Mutating a helical minibinder against translation initiation factor SUI1

The target is translation initiation factor SUI1, a member of a family involved in start codon selection. The binding site combines a lysine-rich helix, a glycine-rich loop and the neighboring strands. All structures here are computer models, and every effect on binding is a prediction from assessing those modelled interfaces, not a measurement.

Target sequence: MARPNKNMFEMGADFDDGWQSDNKGKEKAAGSKEIKAPEKHQLHFAKEKRRGKVVTIVKPFYLSESELKKLLKQLKSKLGTGGTHKENTLEFQGELQEKLKTALEALGFRFKR

Starting binder: SSEREEREIRQRIYMAIIPSLDDMMDIIDDAISAIKEAAGGEKGGKRAIRRLKRLKEILEEMEWLVWELKKIDAQAQ

Predicted starting complex, target first:
Amino acid sequence: MARPNKNMFEMGADFDDGWQSDNKGKEKAAGSKEIKAPEKHQLHFAKEKRRGKVVTIVKPFYLSESELKKLLKQLKSKLGTGGTHKENTLEFQGELQEKLKTALEALGFRFKR
Amino acid sequence: SSEREEREIRQRIYMAIIPSLDDMMDIIDDAISAIKEAAGGEKGGKRAIRRLKRLKEILEEMEWLVWELKKIDAQAQ
């Protein structure tokens, strides 16, 4: 095997060590993906430039995939902008930290100082 | 046709396109989820997922551009 097993899952490749080590075996994913109420979150922003454009990133979310996708759609509609989700992260096009903070706090989320 | 009428037509077009782009991205998300579920944590969907993620990125950029056009047109007088 020329390629390491680890990064062929791209996002998921780093998880294989955790899965093997946990070895409770059958339903390890259920125990490792914690879900929290909005008020228990400690979100922070990051900013990246992609193709010369600003992307505002907010993370980490402790929500199910379906809840994160739902939140994404709600925020895209409210802010009138494009965005995507990746694992525990939401990404939005533009410089949107203040608008996102306001919208997420209105939904009960909290931010890290 | 007047510029104002043309602007109003463009706003209706943007309002139609944006939900279609969102629907396409939803279809992509569902396809990725289905592949992950079928692969059972195996590598067997990795290239397909990567290609779908690339397509989703293209659609996200298109949606961003439509939103920018919509804002510019709405502000123009």

The binder has two helices. From the first, Asp22, Asp26 and Asp30 form salt bridges with target Lys76, Lys73 and Lys69, respectively. From the second, Glu63 also pairs with target Lys76, Glu61 pairs with target Arg51, and Lys56 and Glu60 hydrogen-bond to target Thr84. Binder Trp64 rests against target Lys53 and Gln93, and binder Trp67 against target Gly80 and Thr81. Mutations are always in the binder, and each design is made from and compared with the working design, the best so far.

Lys56→Arg + Glu57→Asp + Leu65→Ala + Lys71→Met leaves predicted affinity about the same. Arginine preserves the hydrogen bond to target Thr84, and the other positions had little contact to lose. The pose shifts, with binder Trp67 reaching target Gly82 while binder Glu60 loses its hydrogen bonds and nears the like-charged target Glu91. These changes may cancel, and the starting binder remains the working design.

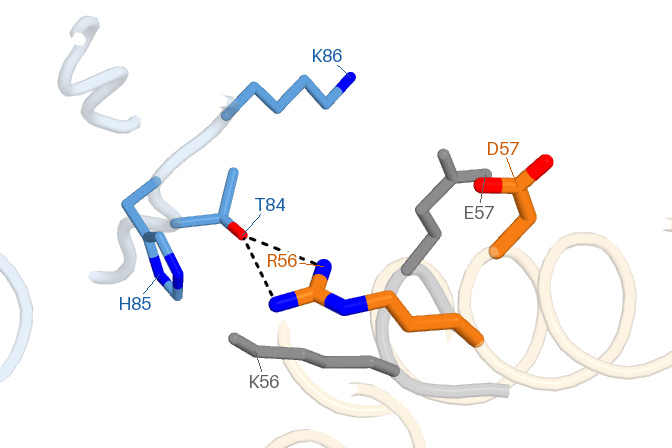
Lys56→Arg + Glu57→Asp near target Thr84, His85 and Lys86, with old side chains in gray, new ones in orange and target residues in blue. Throughout, dashed lines are the polar contacts of just the one model drawn; only those that persist from model to model count as bonds in the text.

Asp22→Asn + Lys46→Ile + Glu63→Lys + Leu65→Tyr is predicted to diminish binding and is dropped. The model cannot place this binder reliably. Both carboxylates that paired with target Lys76 are gone, one replaced by a positive charge. That is a plausible cause, though the four mutations cannot be separated.

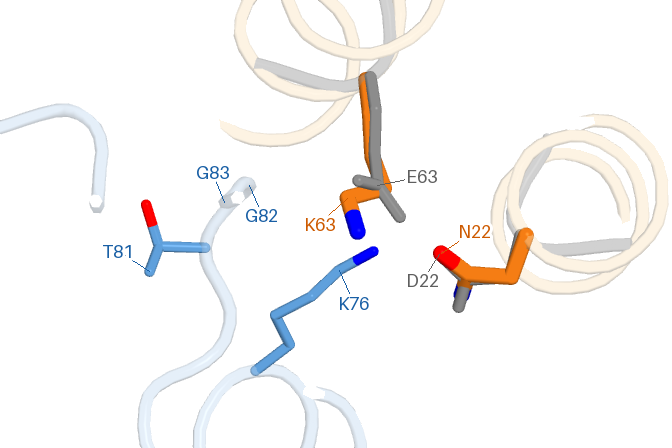
Glu63→Lys + Asp22→Asn laid onto the earlier pose, with target Lys76, Thr81, Gly82 and Gly83.

With Glu63→Asp + Glu68→Asp, predicted affinity increases. Both side chains shorten but keep their charge. In a shifted pose, binder Asp63 retains the bridge to target Lys76 and adds a hydrogen bond to the backbone of target Gly83. Position 68, previously unengaged, now pairs with target Lys53 and hydrogen-bonds to target Gln93, while binder Trp67 gains contact with target Lys76 and Gly82. Either mutation could be responsible, and both enter the working design.

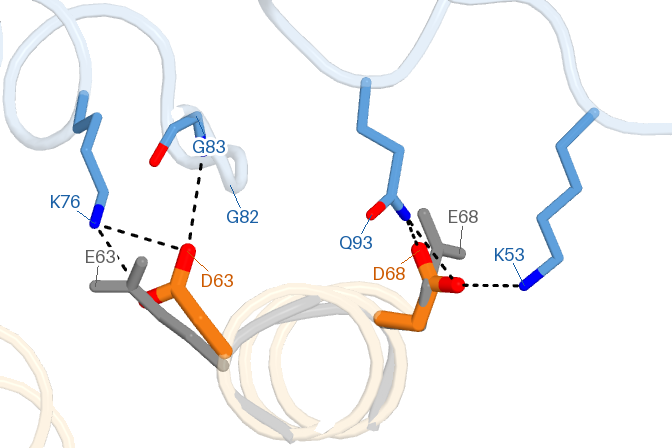
Glu63→Asp + Glu68→Asp, with the old binder laid onto the new pose beside target Lys53, Lys76, Gly83 and Gln93.

Asp63→Gly is expected to give a weaker binder and is not kept. No dependable pose emerges. Glycine has no side chain to reach target Lys76 or Gly83, and its flexibility may also loosen the second helix.

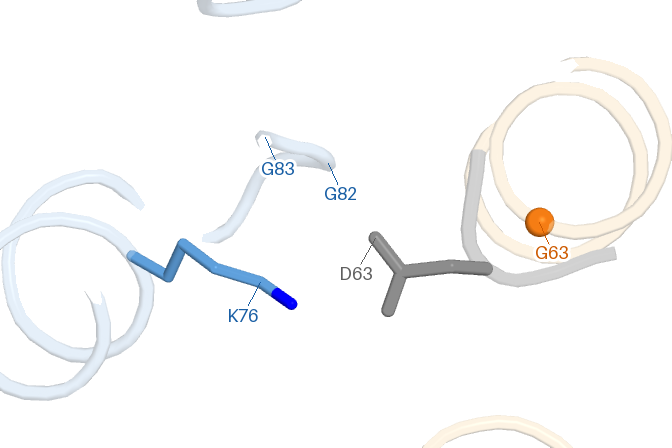
Asp63→Gly beside target Lys76, Gly82 and Gly83.

Asp29→Leu makes no appreciable difference to predicted binding. The aspartate, on the first helix, only grazes target Glu65 and His85, whereas leucine settles against His85 as the pose moves. This nonpolar contact apparently brings no net gain, so the working design keeps Asp29.

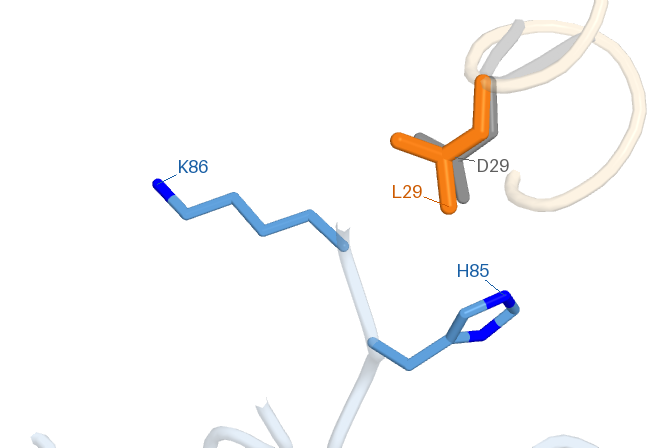
Asp29→Leu, with the old binder laid onto the new pose near target His85 and Lys86.

Predicted affinity decreases with Trp67→Ser, and the binder's placement becomes uncertain. The indole had covered target Lys76, Gly80, Thr81 and Gly82. Glycines leave their backbone exposed for a flat ring to lie against, and serine is presumably far too small to substitute. The tryptophan stays.

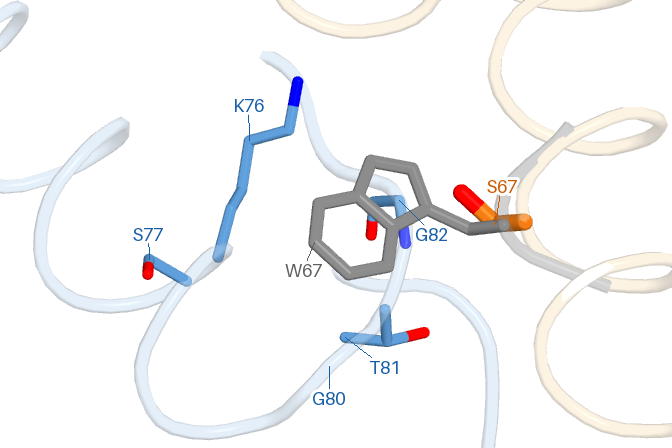
Trp67→Ser laid onto the earlier pose, with target Lys76, Gly80, Thr81 and Gly82.

Asp23→Asn is predicted to be roughly neutral and is set aside. This first-helix aspartate only brushes target Lys73, and asparagine makes no lasting contact, so the charge here seems to matter little.

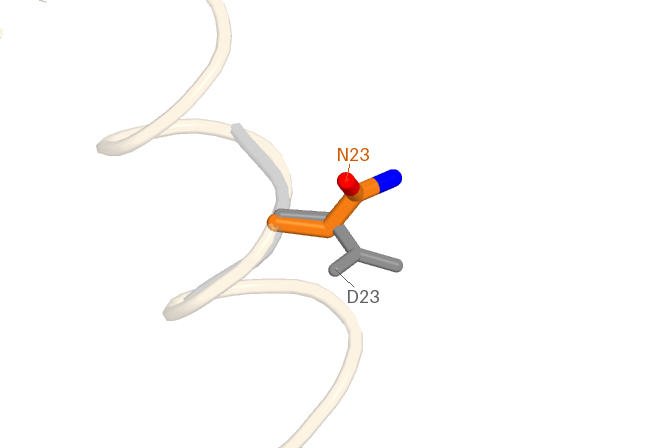
Asp23→Asn, with the old binder laid onto the new pose and no target residue close enough to draw.

For Glu60→Asn + Asp63→Glu, expected binding is essentially unchanged, and neither mutation is adopted. Binder Asn60 still leans on target Thr84 but no longer hydrogen-bonds to it. Binder Glu63 holds target Lys76 without the bond to Gly83, and the shifted pose takes binder Trp67 off Lys76. Glutamate is therefore tolerated at position 63, at least alongside Asn60, which cautions against crediting Asp63 alone for the earlier gain.

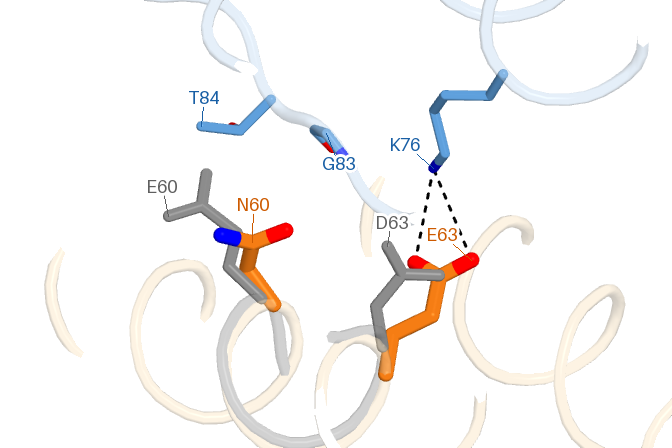
Glu60→Asn + Asp63→Glu, with the old binder laid onto the new pose beside target Lys76, Gly83 and Thr84.

Asp63→Ser is predicted to diminish binding and is discarded. The pose moves, and serine engages neither target Lys76 nor Gly83. Taken with the glycine and glutamate results, this suggests that position 63 needs a negative charge more than one exact length.

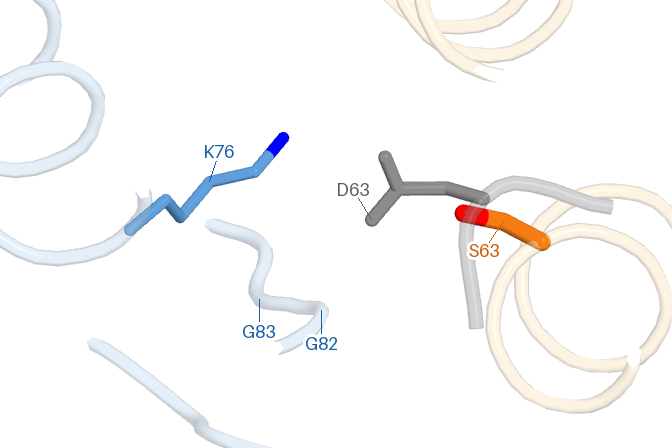
Asp63→Ser beside target Lys76, Gly82 and Gly83.

Predicted affinity holds level with Glu37→Ser. Neither side chain at this first-helix position maintains contact with the target, and the working design stays as it is.

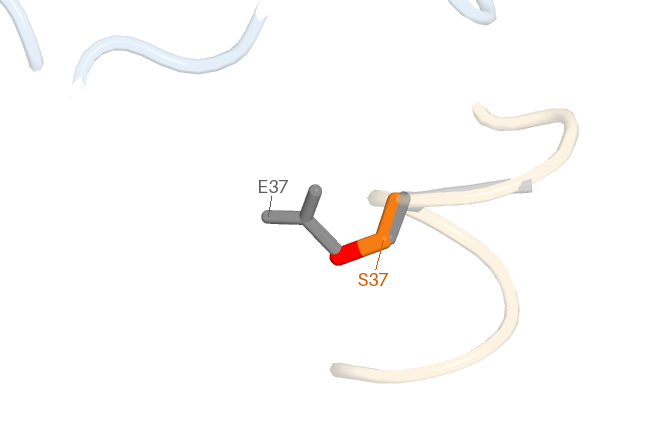
Glu37→Ser, with the old binder laid onto the new pose and no target residue near enough to show.

The Asp22→Ile design is expected to be a weaker binder and is rejected. Isoleucine only skims target Lys76 where aspartate formed a salt bridge, and binder Asp26 switches from target Lys73 to Lys69. Lys76 appears to be best served by a carboxylate from each binder helix.

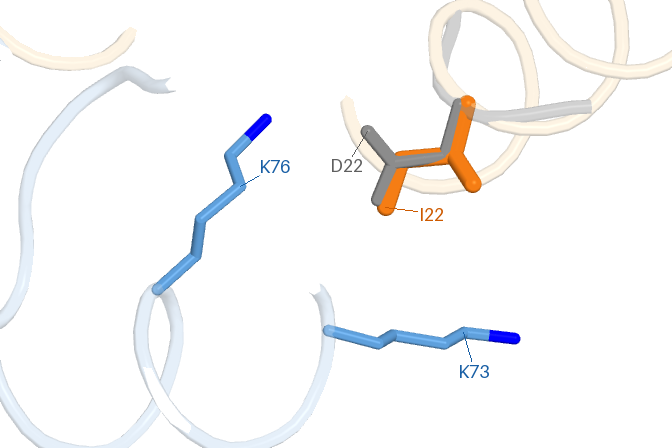
Asp22→Ile, with the old binder laid onto the new pose beside target Lys73 and Lys76.

Glu60→Val is predicted to boost binding and joins the working design. Valine gives up the hydrogen bond to target Thr84 but still sits against that residue. A compact nonpolar side chain may suit the threonine's methyl group and avoid the cost of partly burying a charge. Asn60 lost the same bond without a net penalty, which fits this reading.

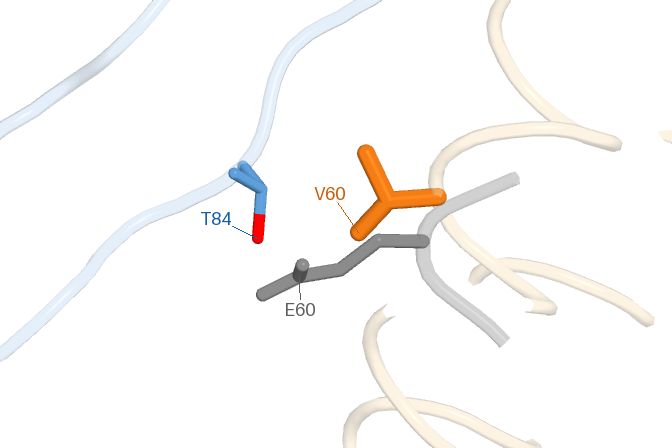
Glu60→Val beside target Thr84.

With Asp26→Ser + Asp29→Thr + Lys56→Met + Asp63→Asn, predicted affinity decreases sharply, and the set is abandoned. No trustworthy pose is found. In the working design, binder Asp26, Asp29 and Asp63 pair with target Lys73, Lys69 and Lys76, respectively, while binder Lys56 hydrogen-bonds to the backbone of target His85. Neutralizing all four probably strips away too much polar anchoring, though their individual shares are unknown.

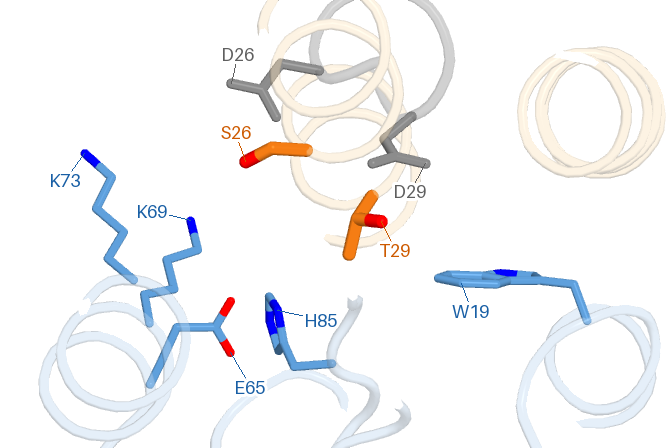
Asp29→Thr + Asp26→Ser near target Glu65, Lys69, Lys73 and His85.

Asp30→Glu + Ser33→Ala + Asp68→Trp + Lys71→Leu yields what is expected to be a weaker binder, so it goes no further. In the shifted pose, binder Glu30 only grazes target Lys69, and binder Trp68 replaces the bonds to target Lys53 and Gln93 with no stable contact. Positions 33 and 71 lose their faint contacts, and binder Arg54 approaches the like-charged target Arg51. The lost salt bridges are likely contributors, but none is tested alone.

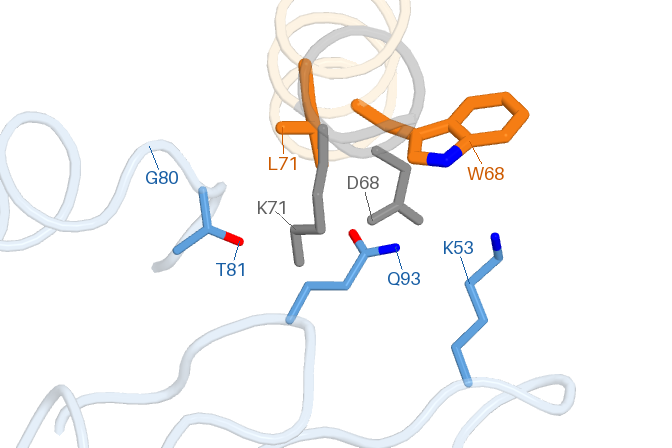
Asp68→Trp + Lys71→Leu near target Lys53, Gly80, Thr81 and Gln93.

Predicted affinity increases with Ser33→Asn, which is carried forward. Serine only just reaches target Glu65, whereas the longer amide donates a hydrogen bond to it, plausibly securing this end of the site. Binder Trp64 also gains contact with target Gly83. Binder Asp30 loses its bridge to target Lys69, so that pairing seems dispensable here.

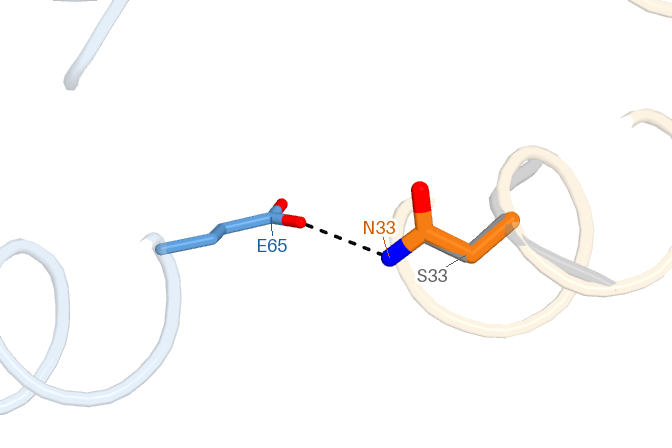
Ser33→Asn, with the old binder laid onto the new pose beside target Glu65.

Trp67→Leu is predicted to diminish binding greatly and is not retained. Leucine makes only glancing contact with target Thr81 and Gly82. The pose shifts, bringing binder Trp64 against target Phe92 and breaking the bond from binder Asp63 to target Gly83. With serine also disfavored, the loop seems to need a broad ring, and hydrophobicity alone is not enough.

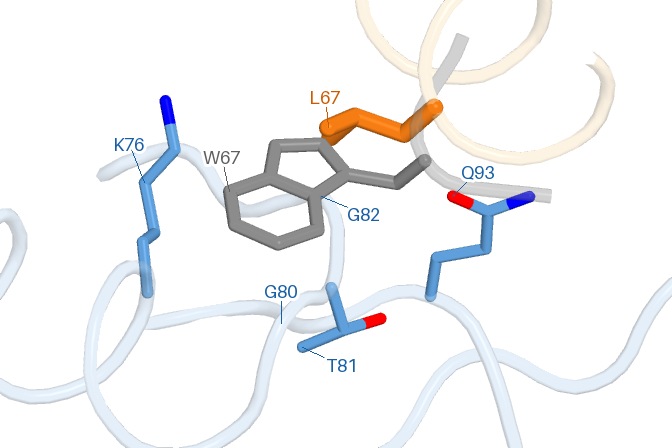
Trp67→Leu among target Lys76, Gly80, Thr81 and Gly82.

Glu57→Asp + Trp64→Phe + Leu65→Ala + Ile72→Glu is expected to make a stronger binder, and all four enter the working design. Binder Phe64 gives up target Val55 but keeps Gly82, Gly83 and Gln93, including a backbone hydrogen bond with Gln93. Binder Asp57 and Ala65 lightly touch target Lys86 and Gln93, respectively, and binder Glu72 stays clear. These contacts do not readily explain the gain, and no single mutation can claim it.

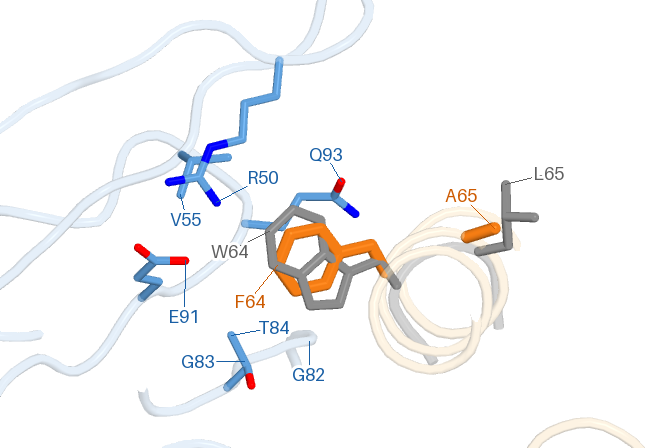
Trp64→Phe + Leu65→Ala near target Val55, Gly82, Gly83 and Gln93.

Lys56→His + Phe64→Leu brings a large decrease in predicted affinity and is dropped. Histidine loses the hydrogen bond to the backbone of target His85, and leucine keeps Gly82 but leaves Gly83 and Gln93. Binder Asp63 also loses its bond to target Gly83. New contacts from binder Asp22 and Trp67 to the target's lysines evidently do not compensate. Losing the ring may matter most, but the histidine could share the blame.

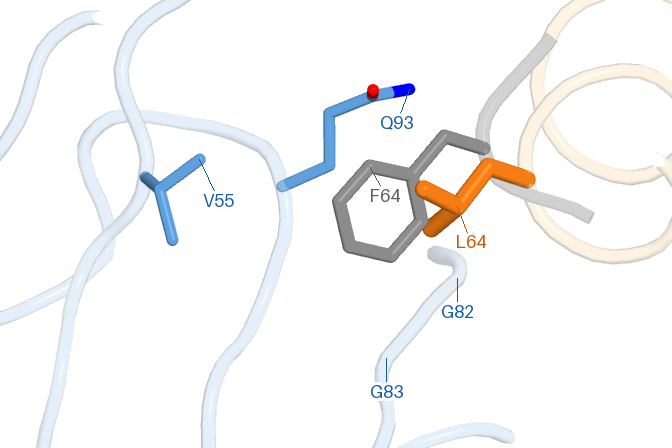
Phe64→Leu beside target Val55, Gly82, Gly83 and Gln93.

The best design overall thus carries Ser33→Asn + Glu57→Asp + Glu60→Val + Glu63→Asp + Trp64→Phe + Leu65→Ala + Glu68→Asp + Ile72→Glu. It is predicted to bind far more strongly than the starting binder, and its interface is modelled with confidence.

Final binder: SSEREEREIRQRIYMAIIPSLDDMMDIIDDAINAIKEAAGGEKGGKRAIRRLKRLKDILVEMDFAVWDLKKEDAQAQ

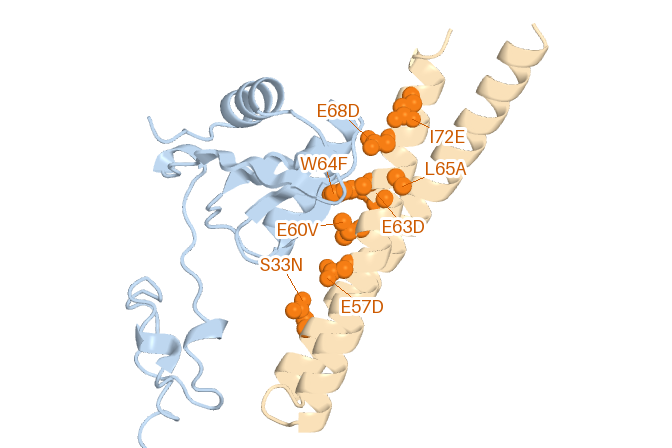
The whole final complex, with the target in pale blue, the binder in pale orange and side chains that differ from the start as orange spheres.

The predictions favor a binder that meets this target's lysines with carboxylates and its glycine-rich loop with aromatic rings. The clearest preferences are for acids at binder positions 22 and 63, both facing target Lys76, and for tryptophan at 67 over target Gly80 to Gly82. Single mutations also support valine at 60 against target Thr84 and asparagine at 33 opposite target Glu65.

Less directly, the models favor an aromatic residue at binder position 64, Asp68 facing target Lys53 and Gln93, Asp26 facing target Lys69 and Lys73, and lysine or arginine at 56 near target Thr84 and His85. Binder Glu61 pairs with target Arg51 but is untested, while positions 23, 29 and 37 tolerate the single substitutions tried. The predicted liabilities to avoid are removing the negative charge around target Lys76 and replacing the rings over the loop with small or aliphatic side chains.